The target was the transposase IS204/IS1001/IS1096/IS1165 zinc-finger domain-containing protein from Actinomycetota.

Target sequence: MRATSLVKQMLALRSVTVIEVLVRPHELLIKLRLTRSRLVCPKCSYTTRSCYDTRTLDSRWRHLDIGTHQTWLSCQLRRLRCPTHGVITEAVPFARPVGESRFTRDFEHLVAWACAKMDKTTVTKLLRVAWRTVGTICERVVTPRARSQPS

Starting sequence of the 74-residue minibinder: QENFSEDVRHVISIISQSVFPLIMRPTEETEEEARRKYKFVMRAGGLSEEEARQVREFFVDIFEKNGLEFPLDQ

Backbone model:
Amino acid sequence: MRATSLVKQMLALRSVTVIEVLVRPHELLIKLRLTRSRLVCPKCSYTTRSCYDTRTLDSRWRHLDIGTHQTWLSCQLRRLRCPTHGVITEAVPFARPVGESRFTRDFEHLVAWACAKMDKTTVTKLLRVAWRTVGTICERVVTPRARSQPS
Amino acid sequence: QENFSEDVRHVISIISQSVFPLIMRPTEETEEEARRKYKFVMRAGGLSEEEARQVREFFVDIFEKNGLEFPLDQ
């Protein structure tokens, strides 16, 4: 089994291909590529095969740690021209639109869960995330989604 | 994936992220801190007895498969 295949299984991420896994003493950098050819607007349901361009620098997100390693996802993203939203970076399945968060959805859900169980000071110490970041994540996860999850 | 509840999955994740670094290169102070954090997270998770057993067995099993004893097993 190739290392990239094993890492993909452990991440349980959908719609991605693991291109490369770089292992450092305290860090795991996982370079990904989206498997679908269509670009998706992060602000609406518009999709297209037409690529406006490809960003030169990868986007990165902090993900859940694997063992003792901090895990970072890295992905080179494309931009599309959305009729409503203009030129914008494509959506990714595991994170919010580029620029809105440096964390994956899974990491943010963990922070929000912890905030429901313990005070924010404890969360900052356990997850090594700054106080303002914890507050921002909790508001982001709870406020808009709480009204959209009917029984 | 395992059939763990949301609470079990999150407790496992927090222990893996915040407690394990303290026991990978232990000192007397970091080991004591690790025990406190482990107990706190296990309690704060609001786990049933069965869920708490699932978390403990998850870590015990991983350590045993690597020829190690889980140092926080109460």

The structures and effects described here were all predicted by computation, and none was tested experimentally.

Round 1 introduced Phe20Tyr into the binder's first helix, and predicted affinity went up. The starting design could not be placed reliably on the target, whereas the variant settled with Tyr20 against target Met10. An aromatic ring suits the flexible, sulfur-containing side chain of methionine, but phenylalanine offers one too, so this contact did not explain the value of the added hydroxyl. The variant became the reference, the best design so far and the basis for further substitutions.

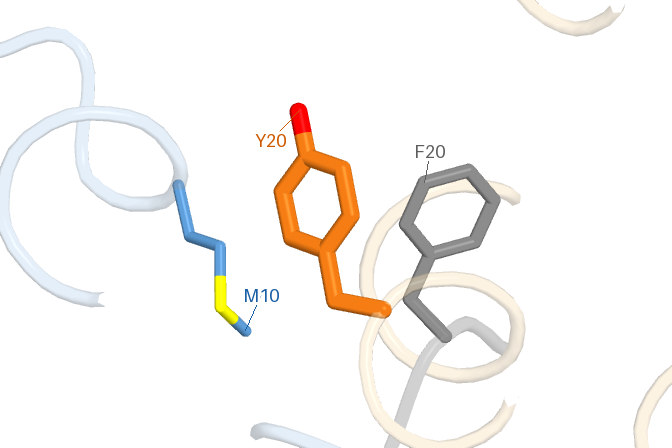
Phe20Tyr beside target Met10, with the old binder laid onto the new pose, the old side chain in gray, the new one in orange and the target in blue. Each close-up shows one of several predicted models, with close polar atoms joined by dashes; only those that persist from model to model count as bonds in the text.

Round 2 combined His10Gln and Ser13Thr, both in the first helix, and the pair was predicted to benefit binding. Binder Gln10 lay against target Leu110 and Trp113, as the histidine had. Binder Thr13 kept the serine's contact with target Leu110 and also reached target Leu64. Threonine's extra methyl group plausibly suited these two leucines, although the round could not separate the substitutions. Both entered the reference.

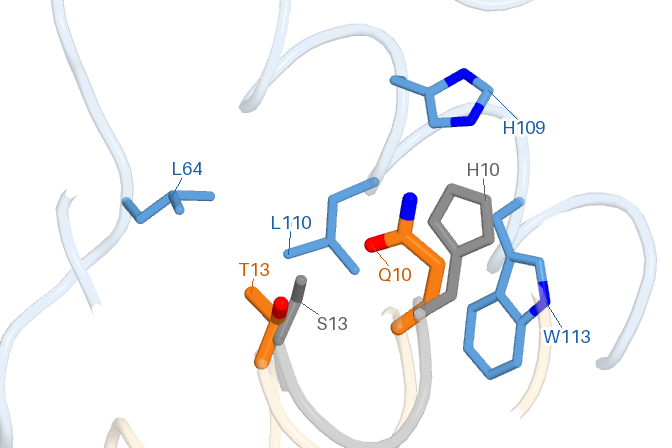
His10Gln and Ser13Thr with target Leu64, His109, Leu110 and Trp113.

In round 3, Gln17Arg loosened the binder's modelled hold. Binder Gln17 had rested against Asp65 in a target loop and shared a main-chain hydrogen bond with target Gly67. Arginine preserved both interactions, touched target Met10 and Leu64, and hydrogen-bonded to the Met10 backbone. Binder Glu33 also gained a salt bridge to target Arg128. However, binder Thr13 lost both of its leucine contacts, suggesting that the long, charged side chain was accommodated at the expense of neighboring packing. The reference kept Gln17.

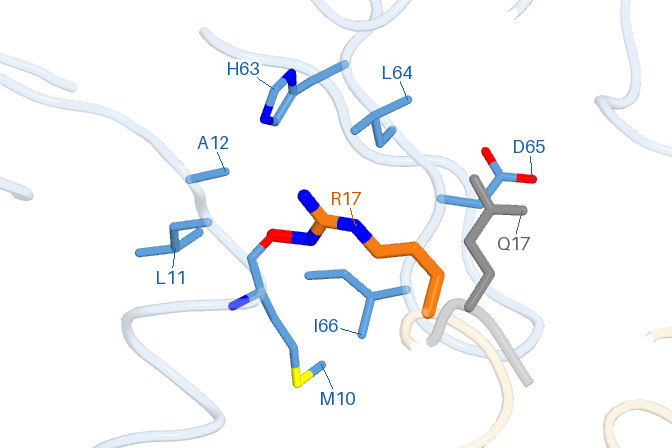
Gln17Arg with target Met10, Leu11, Ala12 and residues His63 to Ile66.

Round 4 tested Phe40Ile in the second helix, and computed affinity rose. The phenylalanine had leaned on target Met118 and Thr122, while the isoleucine met target Leu126 instead. A compact, branched side chain may have fitted against this leucine and let the helices seat better. Changes elsewhere were consistent with a small shift: binder Gln10 gained a hydrogen bond to target His109, binder Gln17 exchanged target Asp65 for Leu64, and binder Thr13 left Leu64. Ile40 was carried forward.

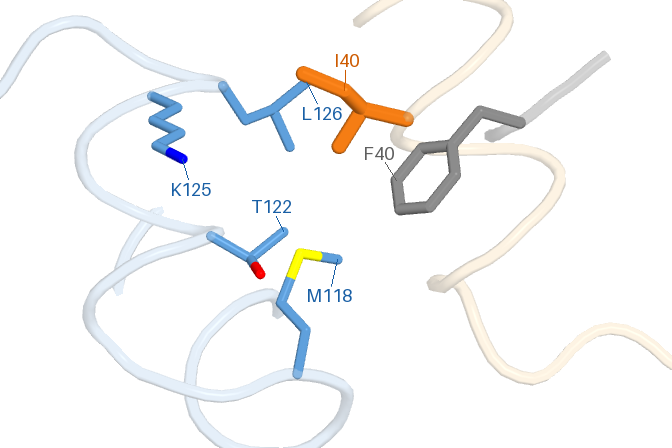
Phe40Ile with target Met118, Thr122, Lys125 and Leu126.

Round 5 made Asp7Ser in the first helix, which was predicted to be highly detrimental to binding. Binder Asp7 had formed a hydrogen bond with target Trp113 and a salt bridge with target Lys117. Serine hydrogen-bonded to both, but its neutral hydroxyl could not pair with the lysine's charge. Binder Glu6 and Gln10 also lost their hydrogen bonds to target His109. The missing carboxylate was the likeliest cause, and a new salt bridge between binder Lys37 and target Asp65 did not compensate. Asp7 stayed.

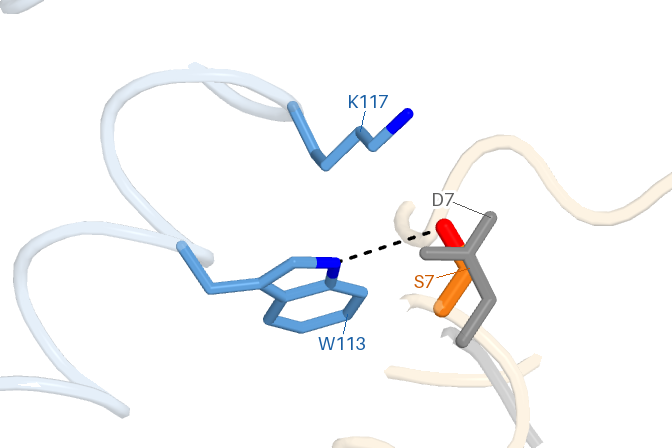
Asp7Ser with target Trp113 and Lys117.

With Ile40Phe and Gly45Ala together in round 6, the predicted hold weakened. Binder residue 40 abandoned target Leu126 and returned to Met118 and Thr122, and the bonds to target His109 disappeared. Binder Gly45 had only grazed target Trp113, Lys117 and Met118, whereas alanine pressed against Trp113 and made a backbone hydrogen bond to Lys117. Because the phenylalanine undid the change of round 4, it could have accounted for the decline, leaving the alanine's effect unknown. Neither was retained.

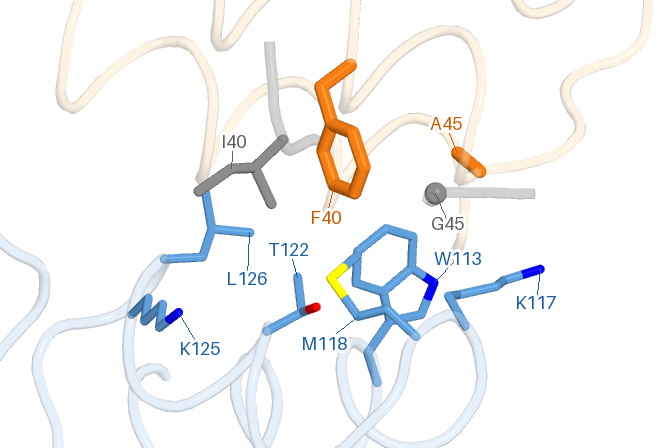
Ile40Phe and Gly45Ala with target Trp113, Lys117, Met118, Thr122, Lys125 and Leu126.

Round 7 paired Asp7Glu with Ser18Leu, and predicted affinity fell sharply. The variant had no dependable placement, so its contacts could not be read. Glutamate preserved the charge of binder Asp7, but its extra methylene may have mispositioned the carboxylate relative to target Trp113 and Lys117. Alternatively, leucine may have crowded the spot where binder Ser18 had just brushed target Gly67. The reference was unchanged.

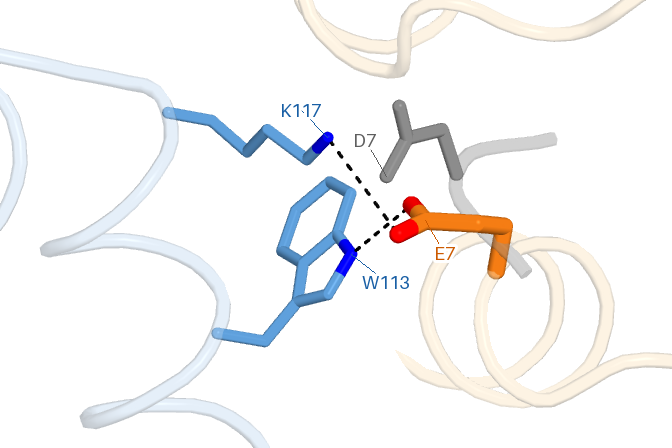
Asp7Glu with target Trp113 and Lys117.

The substitutions of round 8, Gln10Asn and Tyr20Leu, were together computed to be very damaging to binding. Again the binding arrangement became uncertain. Asparagine shortened the side chain that had reached target His109, Leu110 and Trp113, while leucine removed the ring and hydroxyl beside target Met10. Either loss of reach could have unsettled the first helix, and both substitutions were discarded.

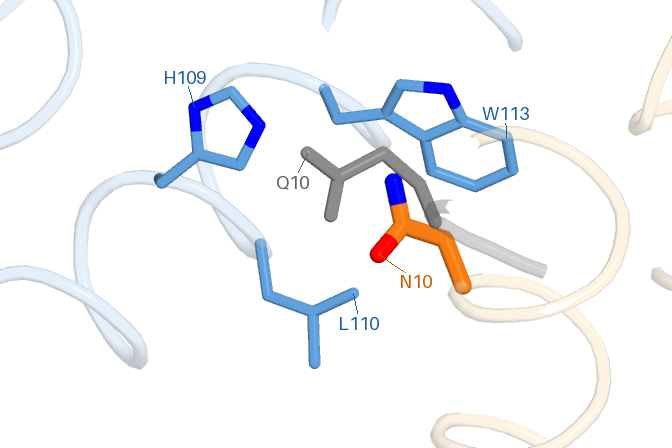
Gln10Asn with target His109, Leu110 and Trp113.

When Glu32Ala and Ala44Asp were present in round 9, the modelled hold tightened. Both lay in the second helix. Binder residue 32 had no persistent target contact in either form, and residue 44 touched target Met118 in both. Elsewhere, binder Val41 moved from target Trp113 to Leu126, and binder Pro21 gained target Ile66. Aspartate is not an obvious partner for methionine, and no new salt bridge appeared, so the local contacts offered little explanation. The pair joined the reference.

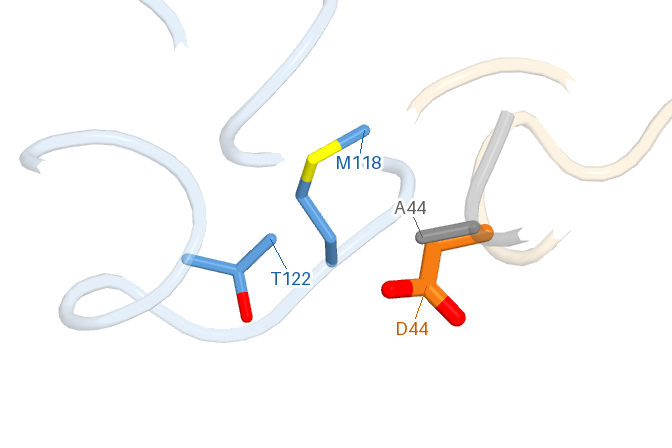
Ala44Asp with target Met118 and Thr122.

Round 10 brought Glu6Ile and Gln17Met into the first helix, and expected affinity increased. Binder residue 6 did not consistently engage the target before or after. Binder Gln17 had touched target Leu64 and hydrogen-bonded to the backbone of target Met10. Methionine gave up that bond but nestled among target Met10, Leu64, Asp65 and Ile66, keeping the main-chain bond to Gly67. A flexible, nonpolar side chain seemed well matched to this largely hydrophobic patch, though a contribution from Ile6 could not be excluded. Both were carried forward.

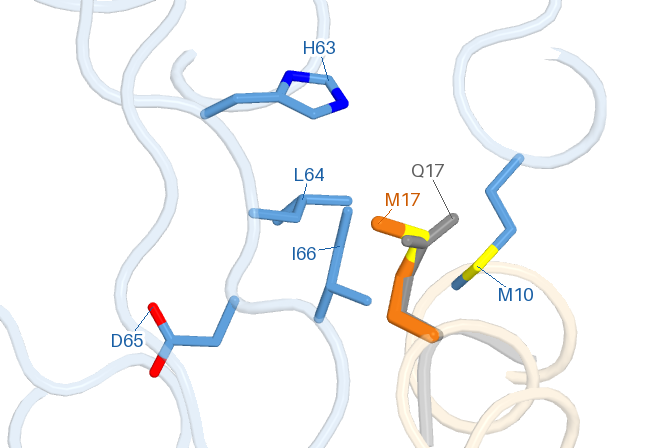
Gln17Met with target Met10 and residues His63 to Ile66.

Pro21Ala, in round 11, was predicted to be roughly neutral relative to the reference. In the first helix, binder Pro21 had touched target Met10, Ile66 and Gly67, and alanine retained only Ile66. Either the lost contacts were worth little or alanine's greater helix propensity offset them. The reference kept its proline.

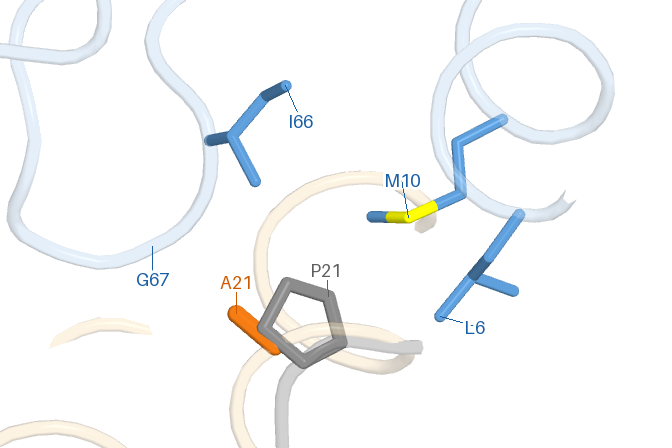
Pro21Ala with target Leu6, Met10, Ile66 and Gly67.

Given Phe4Met and Phe63Leu in round 12, the computed hold slackened. Binder residue 4 lay in a loop and residue 63 in the third helix, and neither had a lasting target contact before or after. Binder Met17 nevertheless lost touch with target Met10. The phenylalanines may have supported the binder's own fold, but the interface did not establish a cause. Both remained in the reference.

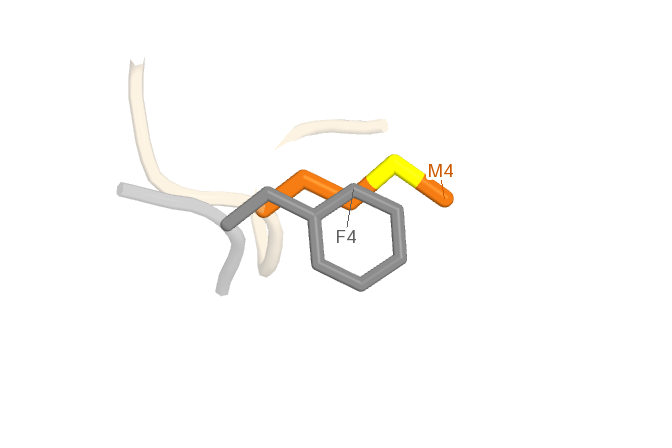
Phe4Met, with no target residue close enough to be drawn.

Round 13 tested Leu22Tyr, and predicted affinity stayed about the same. Although binder residue 22 belonged to the first helix, neither side chain engaged the target steadily, so the added ring and hydroxyl apparently had little to act on. The substitution was not adopted.

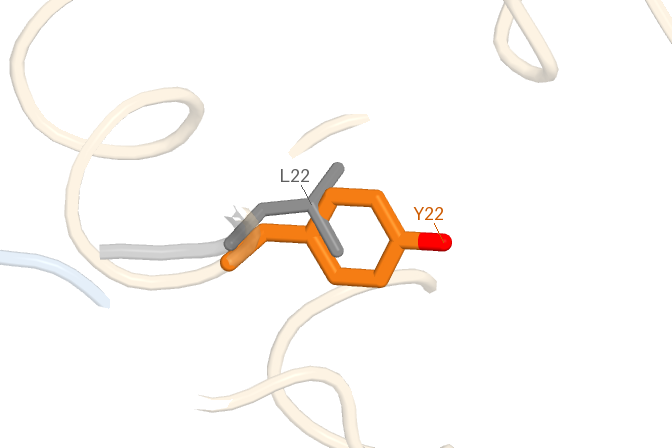
Leu22Tyr, with no target residue near enough to appear.

Round 14 combined Met17Gln with Leu22Tyr, a pairing predicted to impair binding. Binder Tyr22 again stayed clear of the target. Binder Gln17 kept target Met10, Leu64 and the main-chain bond to Gly67, but lacked methionine's contacts with Asp65 and Ile66. Since Leu22Tyr alone had been neutral, the decline pointed to position 17 and supported the value of fuller nonpolar packing against the target loop. Met17 was retained.

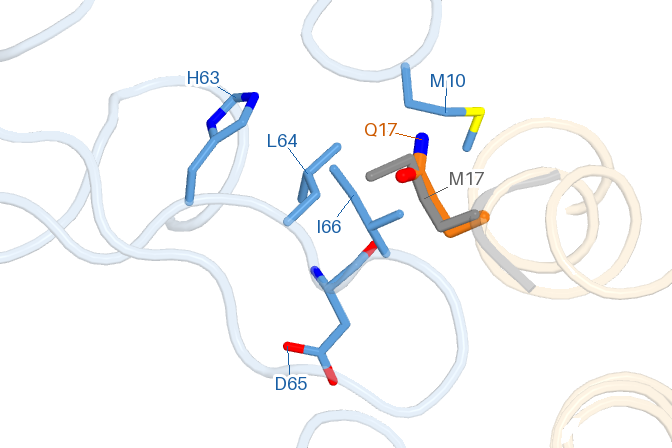
Met17Gln with target Met10 and residues His63 to Ile66.

With Phe4Met and Met17Gln in round 15, the modelled hold loosened greatly. Binder Gln17 hydrogen-bonded to the backbone of target Asp65, but again lacked methionine's packing against Asp65 and Ile66. Binder Met4 had no stable target partner. The larger decline than in round 14 suggested an additional, indirect cost of replacing Phe4, although that substitution was never examined alone. The reference stood.

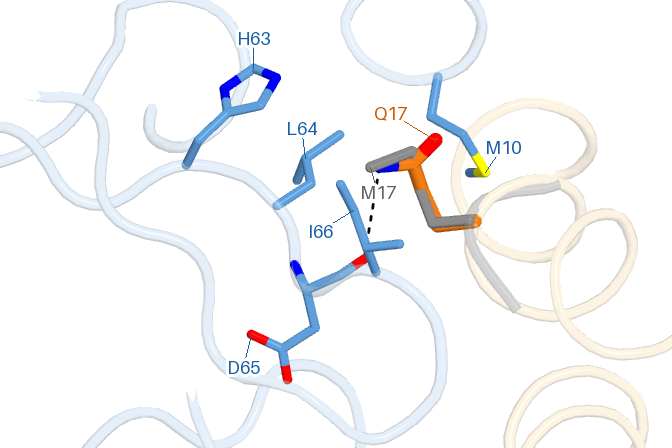
Met17Gln beside target Met10, His63, Leu64, Asp65 and Ile66.

Round 16 placed Glu29Ser and Ile40Phe in the second helix, and computed affinity dropped steeply. Binder Glu29 had rested against target Thr68, which the shorter serine scarcely reached. Binder Phe40 once more traded target Leu126 for Met118. Binder Asp44 lost its own contact with Met118, and binder Arg36 lost a hydrogen bond to the Leu126 backbone. The ring may have displaced this part of the helix, in keeping with rounds 4 and 6, but the serine could have shared the blame. Neither was kept.

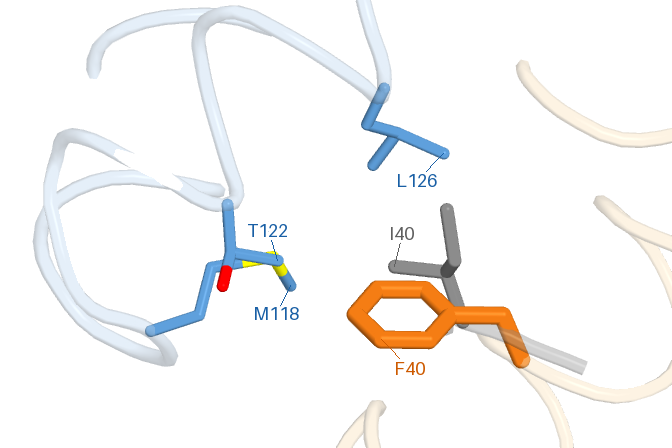
Ile40Phe with target Met118, Thr122 and Leu126.

In round 17, Glu50Asp was judged likely to be about neutral for binding. This third-helix residue of the binder had no sustained contact with the target in either form, and shortening it preserved its charge. The reference retained Glu50.

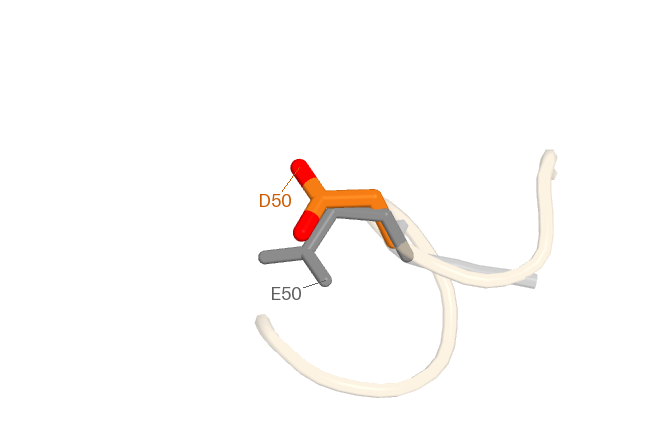
Glu50Asp, with no target residue within drawing range.

With Asp7Gln and Gly45Trp in round 18, the predicted hold became far weaker, and no trustworthy arrangement of the complex emerged. Glutamine removed the charge that had paired binder residue 7 with target Lys117. Tryptophan put a very large side chain where binder Gly45 had skimmed target Trp113, Lys117 and Met118. A lost salt bridge and steric crowding were both plausible causes, and the pair was rejected.

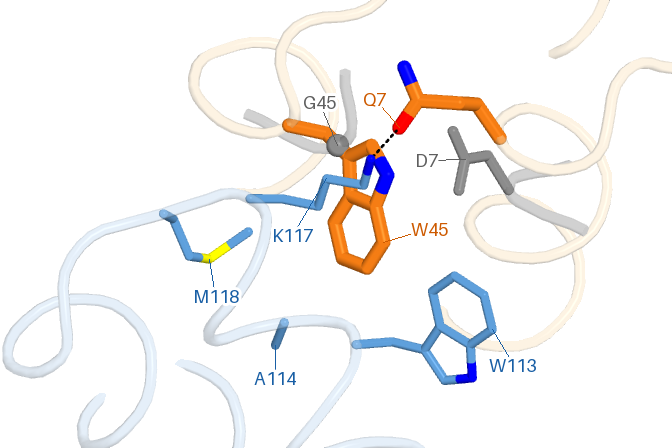
Gly45Trp and Asp7Gln with target Trp113, Ala114, Lys117 and Met118.

Round 19 made Gln10His, and predicted affinity was essentially unchanged. Binder His10 covered target Leu110 and Trp113 as glutamine had. Binder Met17 lost target Met10, binder Pro21 lost target Ile66, and binder Arg36 lost its bond to the target Leu126 backbone, all without evident cost. This tolerance hinted that Ser13Thr had mattered more in round 2, although the surrounding sequence had since changed. Gln10 stayed.

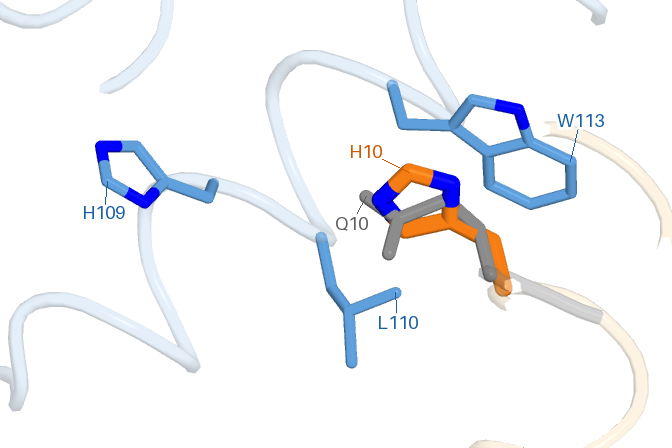
Gln10His with target His109, Leu110 and Trp113.

The best design overall was therefore the reference established in round 10, carrying Glu6Ile, His10Gln, Ser13Thr, Gln17Met, Phe20Tyr, Glu32Ala, Phe40Ile and Ala44Asp. It was predicted to bind far better than the starting design, and its interface was modelled with confidence.

Final sequence: QENFSIDVRQVITIISMSVYPLIMRPTEETEAEARRKYKIVMRDGGLSEEEARQVREFFVDIFEKNGLEFPLDQ

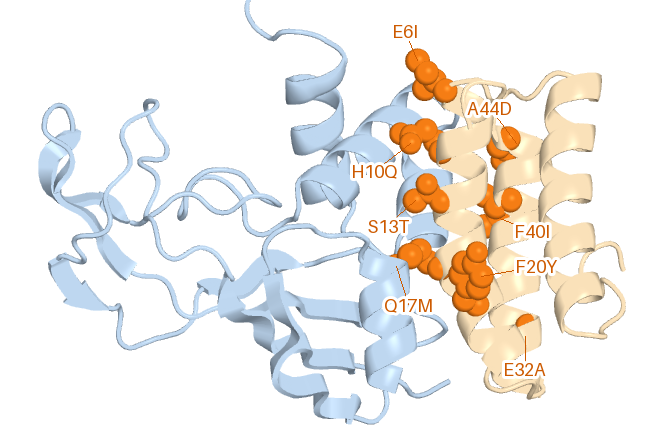
The whole final complex, with the target in pale blue, the binder in pale orange and the side chains that differ from the start as orange spheres.

The predictions favored a binder that covered the target's hydrophobic patches with two helices and added a well-placed charge. In the first helix, they favored Asp7 for its interactions with target Lys117 and Trp113. Glutamine or histidine served at binder position 10, joining Val11, Thr13 and Ile14 over the target's Leu110 and Trp113 surface. Flexible, nonpolar Met17 suited target Met10 and the loop from Leu64 to Gly67, and binder Tyr20 was preferred to phenylalanine beside target Leu6 and Met10. In the second helix, they favored compact, branched Ile40 against target Leu126, alongside binder Lys37 and Val41, with binder Glu33 pairing with target Arg128 and binder Arg36 bonding to the target backbone.

The predictions argued against losing the charge at binder position 7, placing arginine or glutamine at 17, and using phenylalanine at 40. Evidence from paired substitutions also counselled caution, less firmly, about lengthening residue 7, adding bulk at 18 or 45, shortening residues 10, 20 or 29, and replacing the phenylalanines at 4 and 63. Binder positions 21, 22 and 50 tolerated the substitutions tried but offered no predicted gain.